# An antibody Fv against DNA polymerase III subunit psi

The binder covered a mostly helical surface of DNA polymerase III subunit psi from Bacteroidota. There, a hydrophobic patch of leucines, isoleucine, alanine and tryptophan lay beside the charged side chains of an arginine, a glutamate and several lysines.

Target sequence: MNTLDIQNPEQLFQSQKVFGSIALDNTFQTKVRVLVLHETATDLSEEDRGLAEKILGAAKVSTQEFLILNVFQESLSVHQAIQLYQPEVILVFSESKYTLGKNMSLPLFEILEIGGAKILRSVPLSVLPAHKNEREVLWKRLQTLFNLK

Starting Fv: VH: DVQLQESGPSLVKPSQTLSLTCSVTGDSIYLYVNSWIRKFPGNRLEYMGYVDYFGAIAYNPSLKSRISITRDTSKNQYYLDLNSVTTEDTATYYCANNQLAYWGQGTLVTVSA VL: DIVLTQSPATLSVTPGNSVSLSCRASQSVGYYLHWYQQKSHESPRLLIKFISESLSGIPSRFSGSGSGTDFTLSINSVETEDFGMYFCQQSYGEPETFGGGTKLEIK

Co-folded model of the target and the binder:
Amino acid sequence: MNTLDIQNPEQLFQSQKVFGSIALDNTFQTKVRVLVLHETATDLSEEDRGLAEKILGAAKVSTQEFLILNVFQESLSVHQAIQLYQPEVILVFSESKYTLGKNMSLPLFEILEIGGAKILRSVPLSVLPAHKNEREVLWKRLQTLFNLK
Amino acid sequence: DVQLQESGPSLVKPSQTLSLTCSVTGDSIYLYVNSWIRKFPGNRLEYMGYVDYFGAIAYNPSLKSRISITRDTSKNQYYLDLNSVTTEDTATYYCANNQLAYWGQGTLVTVSA
Amino acid sequence: DIVLTQSPATLSVTPGNSVSLSCRASQSVGYYLHWYQQKSHESPRLLIKFISESLSGIPSRFSGSGSGTDFTLSINSVETEDFGMYFCQQSYGEPETFGGGTKLEIK
């Protein structure tokens, strides 16, 4: 099965270090433990990327274990993300009026299980610095997701 | 269970920096919001600021140019630095965490010439 | 800053009677309103969090109620160990703020 979007193959080579066009016995699978999705019109700011890294670091997720993807205007569905990356956890940082994928409406701060992955939606990364109570709810959910207690 | 203990000077001269340490046992400070609160003569409580589990900080605007809160999770300690103190900073200083469920015993700091 | 106004400033009561302590916020704080007791020479003790949630070990005679901007701590059948200062605190806005306190005293 092709685990990658091939519309831009040069980007595939840069982000995933794919060796050639023929898969070698699972050598080029793009499994990640934690998938982080955001939907800003531009790439994450340095501040927001830094915050995402601090959040995952607090949850004991190493830099090798996660991938951050921008899903703005790209209709990468939760189902497609699960098929492509086989994550254990998907963290979604989006406004409440946005749905990931074409038919997905994610409740805020509720842990859902879809296709073997646990999914949690938070407010956008840019909102968290000024919103202490949302950071605390997020932290309680992360403790559950990652068994930090 | 969780215990917090403040340490530092009890007397500080005006214009100096007040530095306090909160030592925590029974749980990791990593898991909680770590706060500093002070109580002035006359029973007025002031929330000074915090450092949280993501490393985010927030300071009371009345102190923003003078206050620094930091932590060292390997020592399970967090710290208060308050610069340029005056006699109006005389207060009992408390460290607290876990939504202010756990408090240290408090340390009286007097600012006097 | 969100101002919390506690009333009365002092409440004199005979043990065995019931009392209510008021806390009024200058704007809505949702349910991010908490109550503390502080006796002489002691640290504050969290009694009630989120308006009405009692902490483990807090006597059942303490209860909290209210919404929006108006909140009440109730003490049914006050006991001699209950005398001291009571503070409300909001964690909705930054900075977090405390009320000025109510002193609960005998008679």

Residues are numbered sequentially along each chain, not by an antibody convention. All structures and binding effects here came from computation rather than experiment. Each round altered the working design, the best one found up to that point.

## The heavy-chain CDR-H2 loop and its neighbours

Round 1 made heavy-chain Y50L, replacing a tyrosine that rested against target Lys132 and hydrogen-bonded to target Arg135. Incorporating it was predicted to reduce affinity sharply. The variant could not be placed reliably on the target, so its contacts were unknown, but leucine plausibly lacked the reach and hydroxyl group that this site favored.

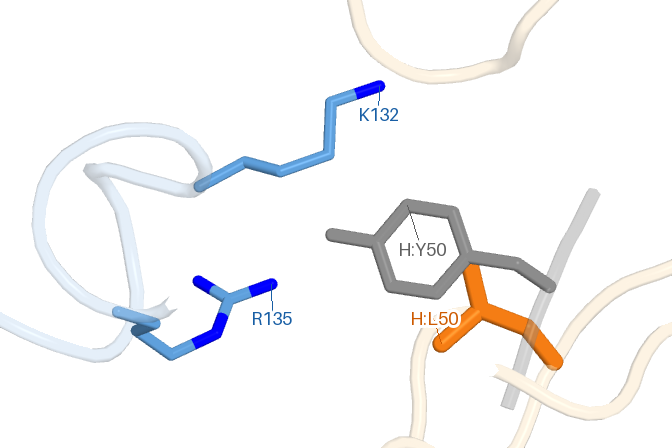
Heavy-chain Y50L beside target Lys132 and Arg135, with the old side chain gray, the new one orange and target residues blue. These views use one predicted model apiece and draw its polar contacts as dashes; the text counts only contacts that most of the models share.

Round 2 tried heavy-chain D52Y, at an aspartate that formed a salt bridge with target Arg135. I'd call this a heavy loser for predicted binding. No dependable model of the complex emerged. A bulky, neutral ring could not pair with arginine as a carboxylate did, and may also have crowded the loop.

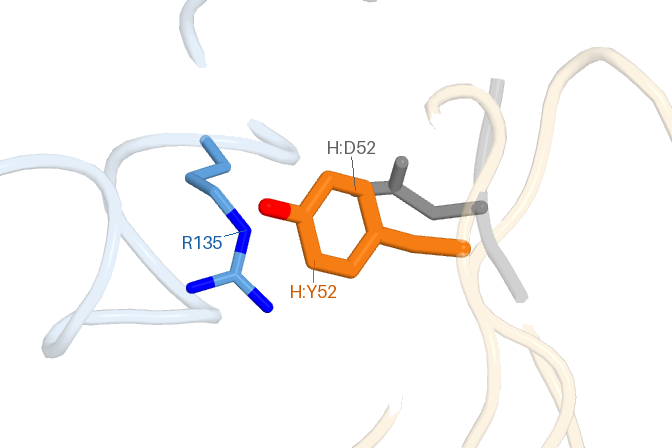
Heavy-chain D52Y beside target Arg135.

Round 3 combined heavy-chain F54M with light-chain E96L. The phenylalanine nestled among target Ile55, Ala58, Arg135, Leu138, Trp139 and Leu142, while the glutamate, in CDR-L3, made a salt bridge with target Lys132. Judged against the working design, the pair conferred greatly diminished binding in the prediction. Its placement was uncertain, and either the missing ring or the missing charge could have been responsible.

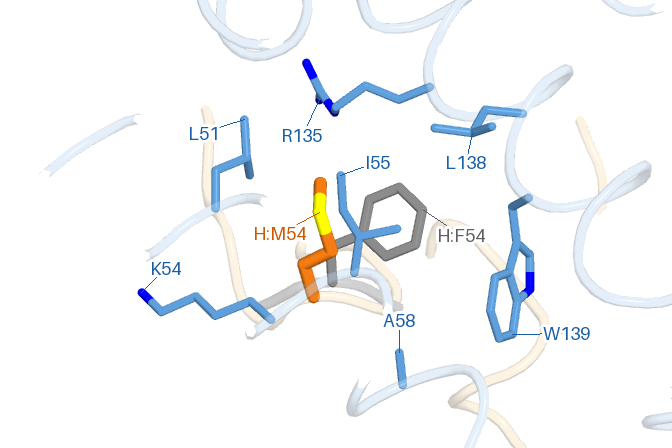
Heavy-chain F54M among target residues including Ile55, Ala58, Leu138 and Trp139.

Round 4 removed two hydroxyls through heavy-chain Y30F and Y53F. Tyr30, in CDR-H1, touched target Ala58, Lys60 and Trp139; Tyr53 lay against target Arg135 and Trp139 and hydrogen-bonded to the backbone of target Glu136. The computed verdict was reduced binding. Phe30 touched only target Ala58, and Phe53 stayed packed but lost the hydrogen bond. Heavy-chain Gln99 also lost its bond to target Glu136, which heavy-chain Val33 now touched. Packing apparently did not make up for the polar contacts, though neither substitution was tested alone.

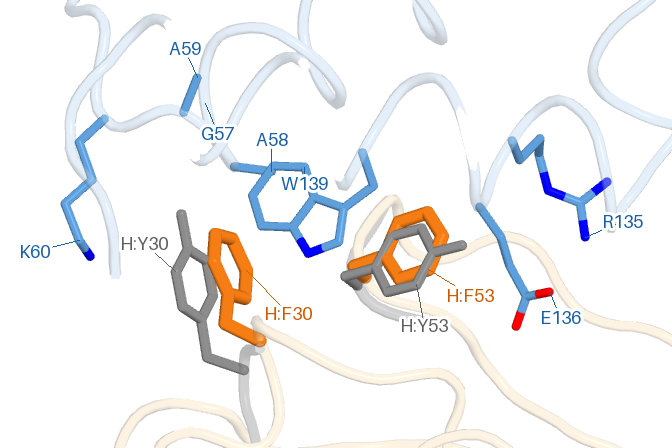
Heavy-chain Y53F and Y30F near target Ala58, Lys60, Arg135, Glu136 and Trp139.

## The rim of the interface

Round 5 introduced heavy-chain G55E at a CDR-H2 glycine with no lasting target contact. Incorporating it was expected to boost affinity, and it joined the working design. The glutamate leaned on target Lys54. No salt bridge appeared, but added contact and a negative charge near lysine probably helped.

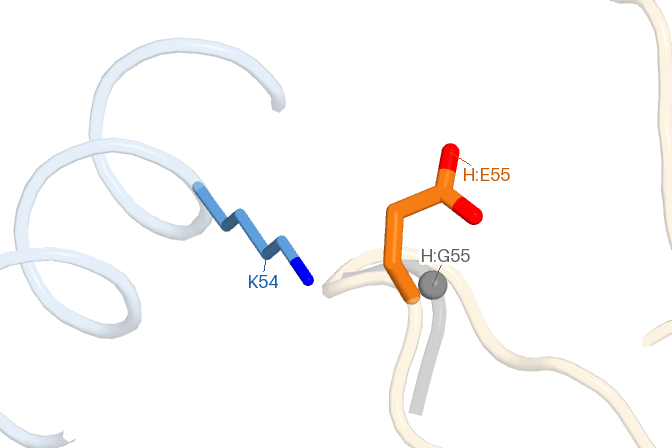
Heavy-chain G55E beside target Lys54.

Round 6 made light-chain G93L, at a CDR-L3 glycine that only grazed target Lys132. I'd call it neutral for modelled binding, and it was not kept. The leucine found no consistent partner, so its extra bulk seemingly added nothing.

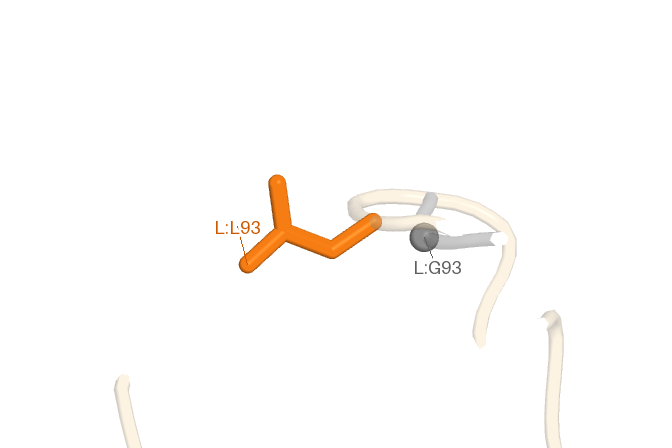
Light-chain G93L, with no target residue near enough to draw.

## The hydrophobic patch and adjoining charges

Round 7 tested heavy-chain F54R, exchanging the ring seated among target Ile55, Leu138, Trp139 and their neighbours. Against the working design, it conferred far weaker predicted binding. No trustworthy bound arrangement was found. Burying a positive charge in a nonpolar hollow, next to target Arg135, was probably costly.

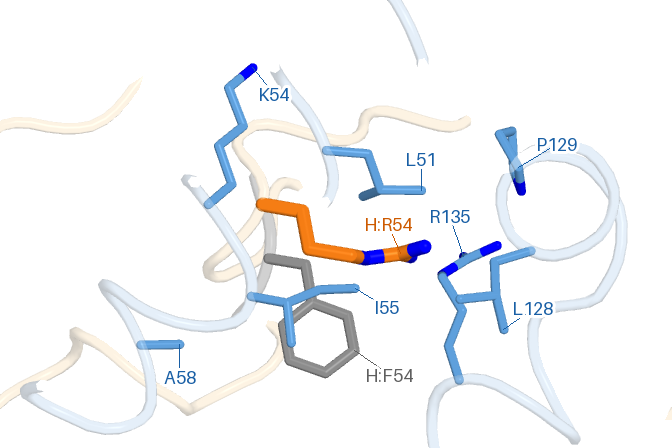
Heavy-chain F54R laid onto the earlier design's pose, near target Leu51, Ile55, Ala58 and Arg135.

Round 8 paired heavy-chain Y50E with light-chain E96W. In the working design, the tyrosine hydrogen-bonded to target Arg135 and the glutamate bridged to target Lys132. The predicted verdict was greatly reduced binding. Heavy-chain Glu50 formed salt bridges with both target residues, but the tryptophan merely lay against Lys132, which also lost its hydrogen bond to the backbone of light-chain Ser91. The new charge pairs evidently could not replace the original network.

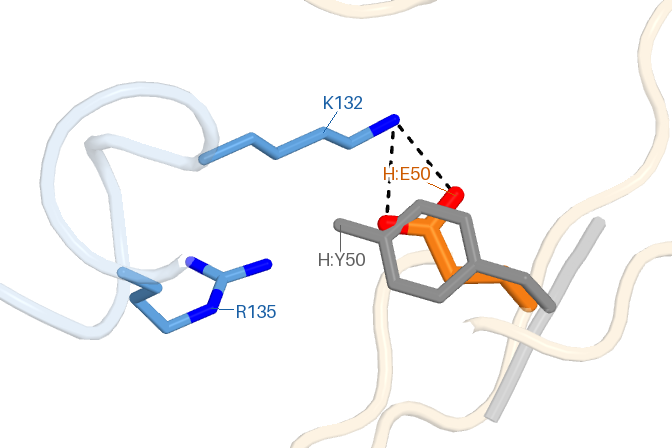
Heavy-chain Y50E with target Lys132 and Arg135.

## Contacts around the core

Round 9 brought heavy-chain Y30Q and light-chain S91T. The tyrosine rested on target Lys60 and Trp139, and the serine's backbone bonded to target Lys132. Incorporating both was predicted to leave affinity about the same, and neither was retained. Gln30 hydrogen-bonded to target Lys60, while Thr91 only brushed target Lys132 and Asn133. The new bond may have offset the lost contacts, or those contacts may have mattered little.

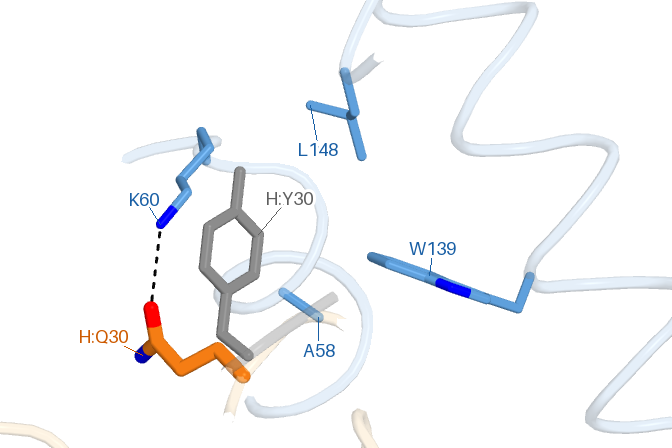
Heavy-chain Y30Q near target Ala58, Lys60 and Trp139.

Round 10 made heavy-chain A56D, where a CDR-H2 methyl group touched target Arg135. I'd call this a loser for computed binding. The aspartate kept the contact and even added a salt bridge to that arginine. Since heavy-chain Asp52 already paired with it, a second carboxylate perhaps gained too little to repay the cost of shedding water.

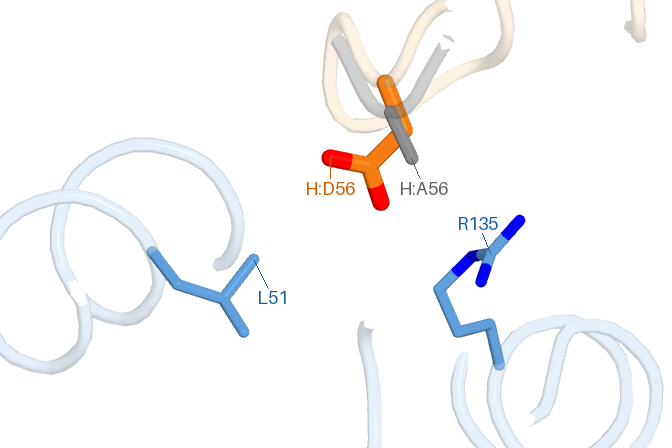
Heavy-chain A56D with target Leu51 and Arg135.

Round 11 joined heavy-chain Q99H, in CDR-H3, with light-chain Y32D, in CDR-L1. The glutamine hydrogen-bonded to target Glu136, and the tyrosine lay on target Asn133. Judged against the working design, they conferred essentially no change in predicted binding and were set aside. Histidine preserved the hydrogen bond, whereas aspartate made no stable contact, suggesting that the tyrosine's packing contributed little.

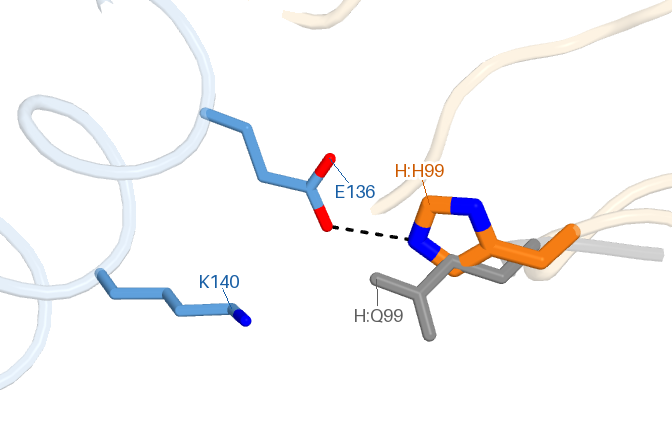
Heavy-chain Q99H near target Glu136 and Lys140.

## The partners of target Lys132 and Arg135

Round 12 examined light-chain E96W alone, again replacing the salt-bridge partner of target Lys132. The modelled verdict was much weaker binding. The tryptophan and heavy-chain Val33 both pressed against the lysine, but its salt bridge and its bond to light-chain Ser91 were gone. A charged amine was probably poorly served by these nonpolar neighbours, and this substitution alone could have accounted for round 8.

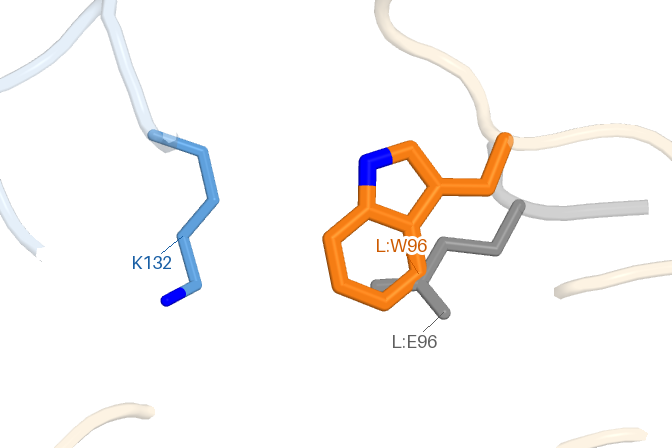
Light-chain E96W beside target Lys132.

Round 13 made two conservative heavy-chain substitutions, Y50F and E55D. Tyr50 hydrogen-bonded to target Arg135, and Glu55 touched target Lys54. Incorporating them was predicted to reduce affinity. Phe50 scarcely reached the arginine, while Asp55 still met the lysine. The missing hydroxyl was the likelier cause, although the shorter acid could not be excluded.

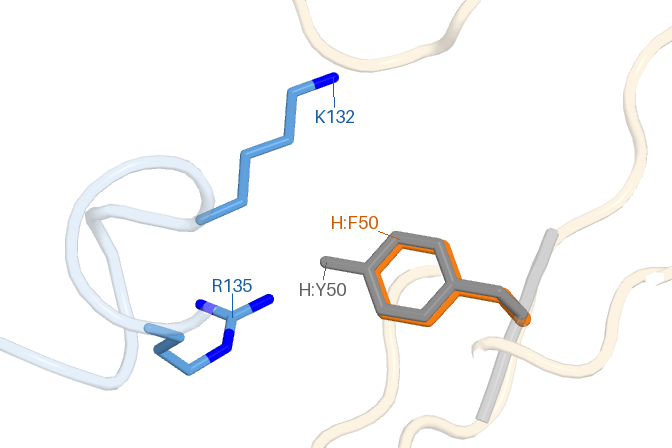
Heavy-chain Y50F with target Lys132 and Arg135.

Round 14 combined heavy-chain L31K with light-chain E96D. The leucine, in CDR-H1, made a backbone hydrogen bond to target Trp139, and the glutamate paired with target Lys132. I'd call the combination a winner for predicted binding, and both substitutions were carried forward. Both interactions persisted, so the contacts did not explain the gain, and neither substitution could be credited alone.

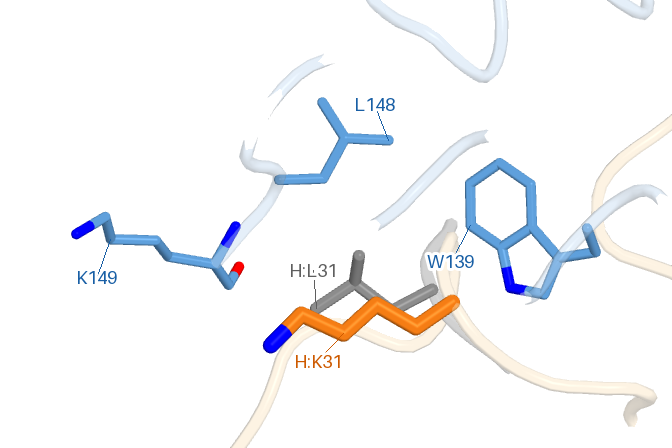
Heavy-chain L31K near target Trp139, Leu148 and Lys149.

## The flanks of the heavy-chain loops

Round 15 introduced heavy-chain A56I and A58G. The first alanine touched target Arg135, while the second had no regular target contact. Judged against the working design, the pair conferred improved binding in the model and was adopted. Ile56 kept the arginine contact and also reached target Leu51 and Pro129, whereas Gly58 stayed out of contact. Wider nonpolar packing was a plausible reason, consistent with aspartate's poor showing at position 56, but the glycine might also have helped the loop adjust.

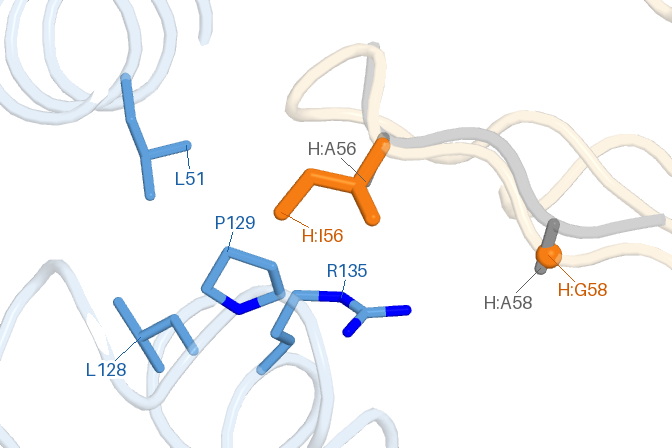
Heavy-chain A56I and A58G with target Leu51, Leu128, Pro129 and Arg135.

Round 16 tried heavy-chain Y30M and Y50E. Tyr30 lay against target Lys60 and Trp139, and Tyr50 hydrogen-bonded to target Arg135. The computed verdict was reduced binding. Each new side chain only skimmed the target, and Glu50 lacked the salt bridges it had made in round 8. Loosening at either site could have caused the decline.

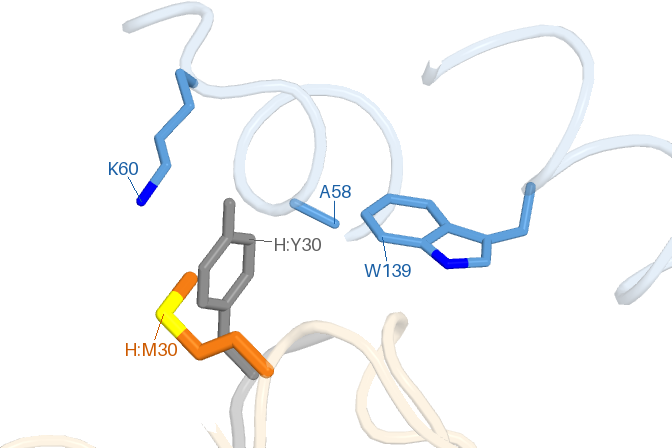
Heavy-chain Y30M near target Ala58, Lys60 and Trp139.

## The whole interface

The best design carried heavy-chain L31K, G55E, A56I and A58G with light-chain E96D. It was predicted to bind far better than the starting Fv, through a confidently modelled interface. In that model, heavy-chain Lys31 also lay against target Trp139 and Lys149 and hydrogen-bonded to the latter's backbone.

Final Fv: VH: DVQLQESGPSLVKPSQTLSLTCSVTGDSIYKYVNSWIRKFPGNRLEYMGYVDYFEIIGYNPSLKSRISITRDTSKNQYYLDLNSVTTEDTATYYCANNQLAYWGQGTLVTVSA VL: DIVLTQSPATLSVTPGNSVSLSCRASQSVGYYLHWYQQKSHESPRLLIKFISESLSGIPSRFSGSGSGTDFTLSINSVETEDFGMYFCQQSYGEPDTFGGGTKLEIK

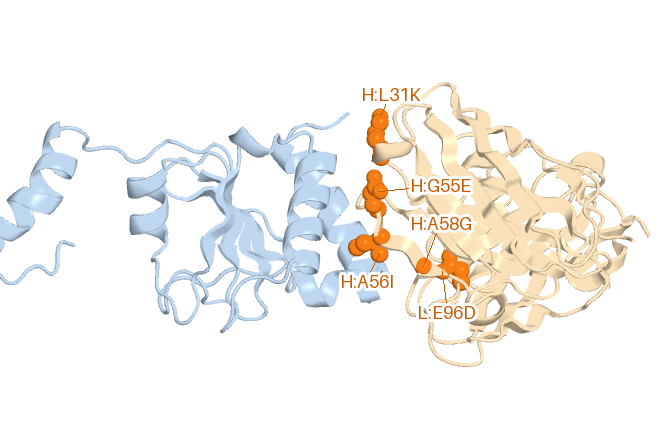
The final complex, with the target pale blue, the binder pale orange and side chains that differ from the start as orange spheres.

The predictions favored a binder centered on heavy-chain CDR-H2, with Phe54 in the hydrophobic patch, Tyr50 and Asp52 holding target Arg135, and probably the Tyr53 hydroxyl engaging target Glu136. They also favored an acid at light-chain position 96, facing target Lys132. Around this core, heavy-chain Glu55 helped, while nonpolar Ile56 and basic Lys31 in the same chain each belonged to an improving pair. Heavy-chain position 99 and light-chain positions 32 and 93 appeared more tolerant.

The predictions disfavored a positive charge in the hydrophobic patch, nonpolar replacements for the polar partners of target Lys132 and Arg135, and an extra acid at heavy-chain position 56, even one that formed a salt bridge.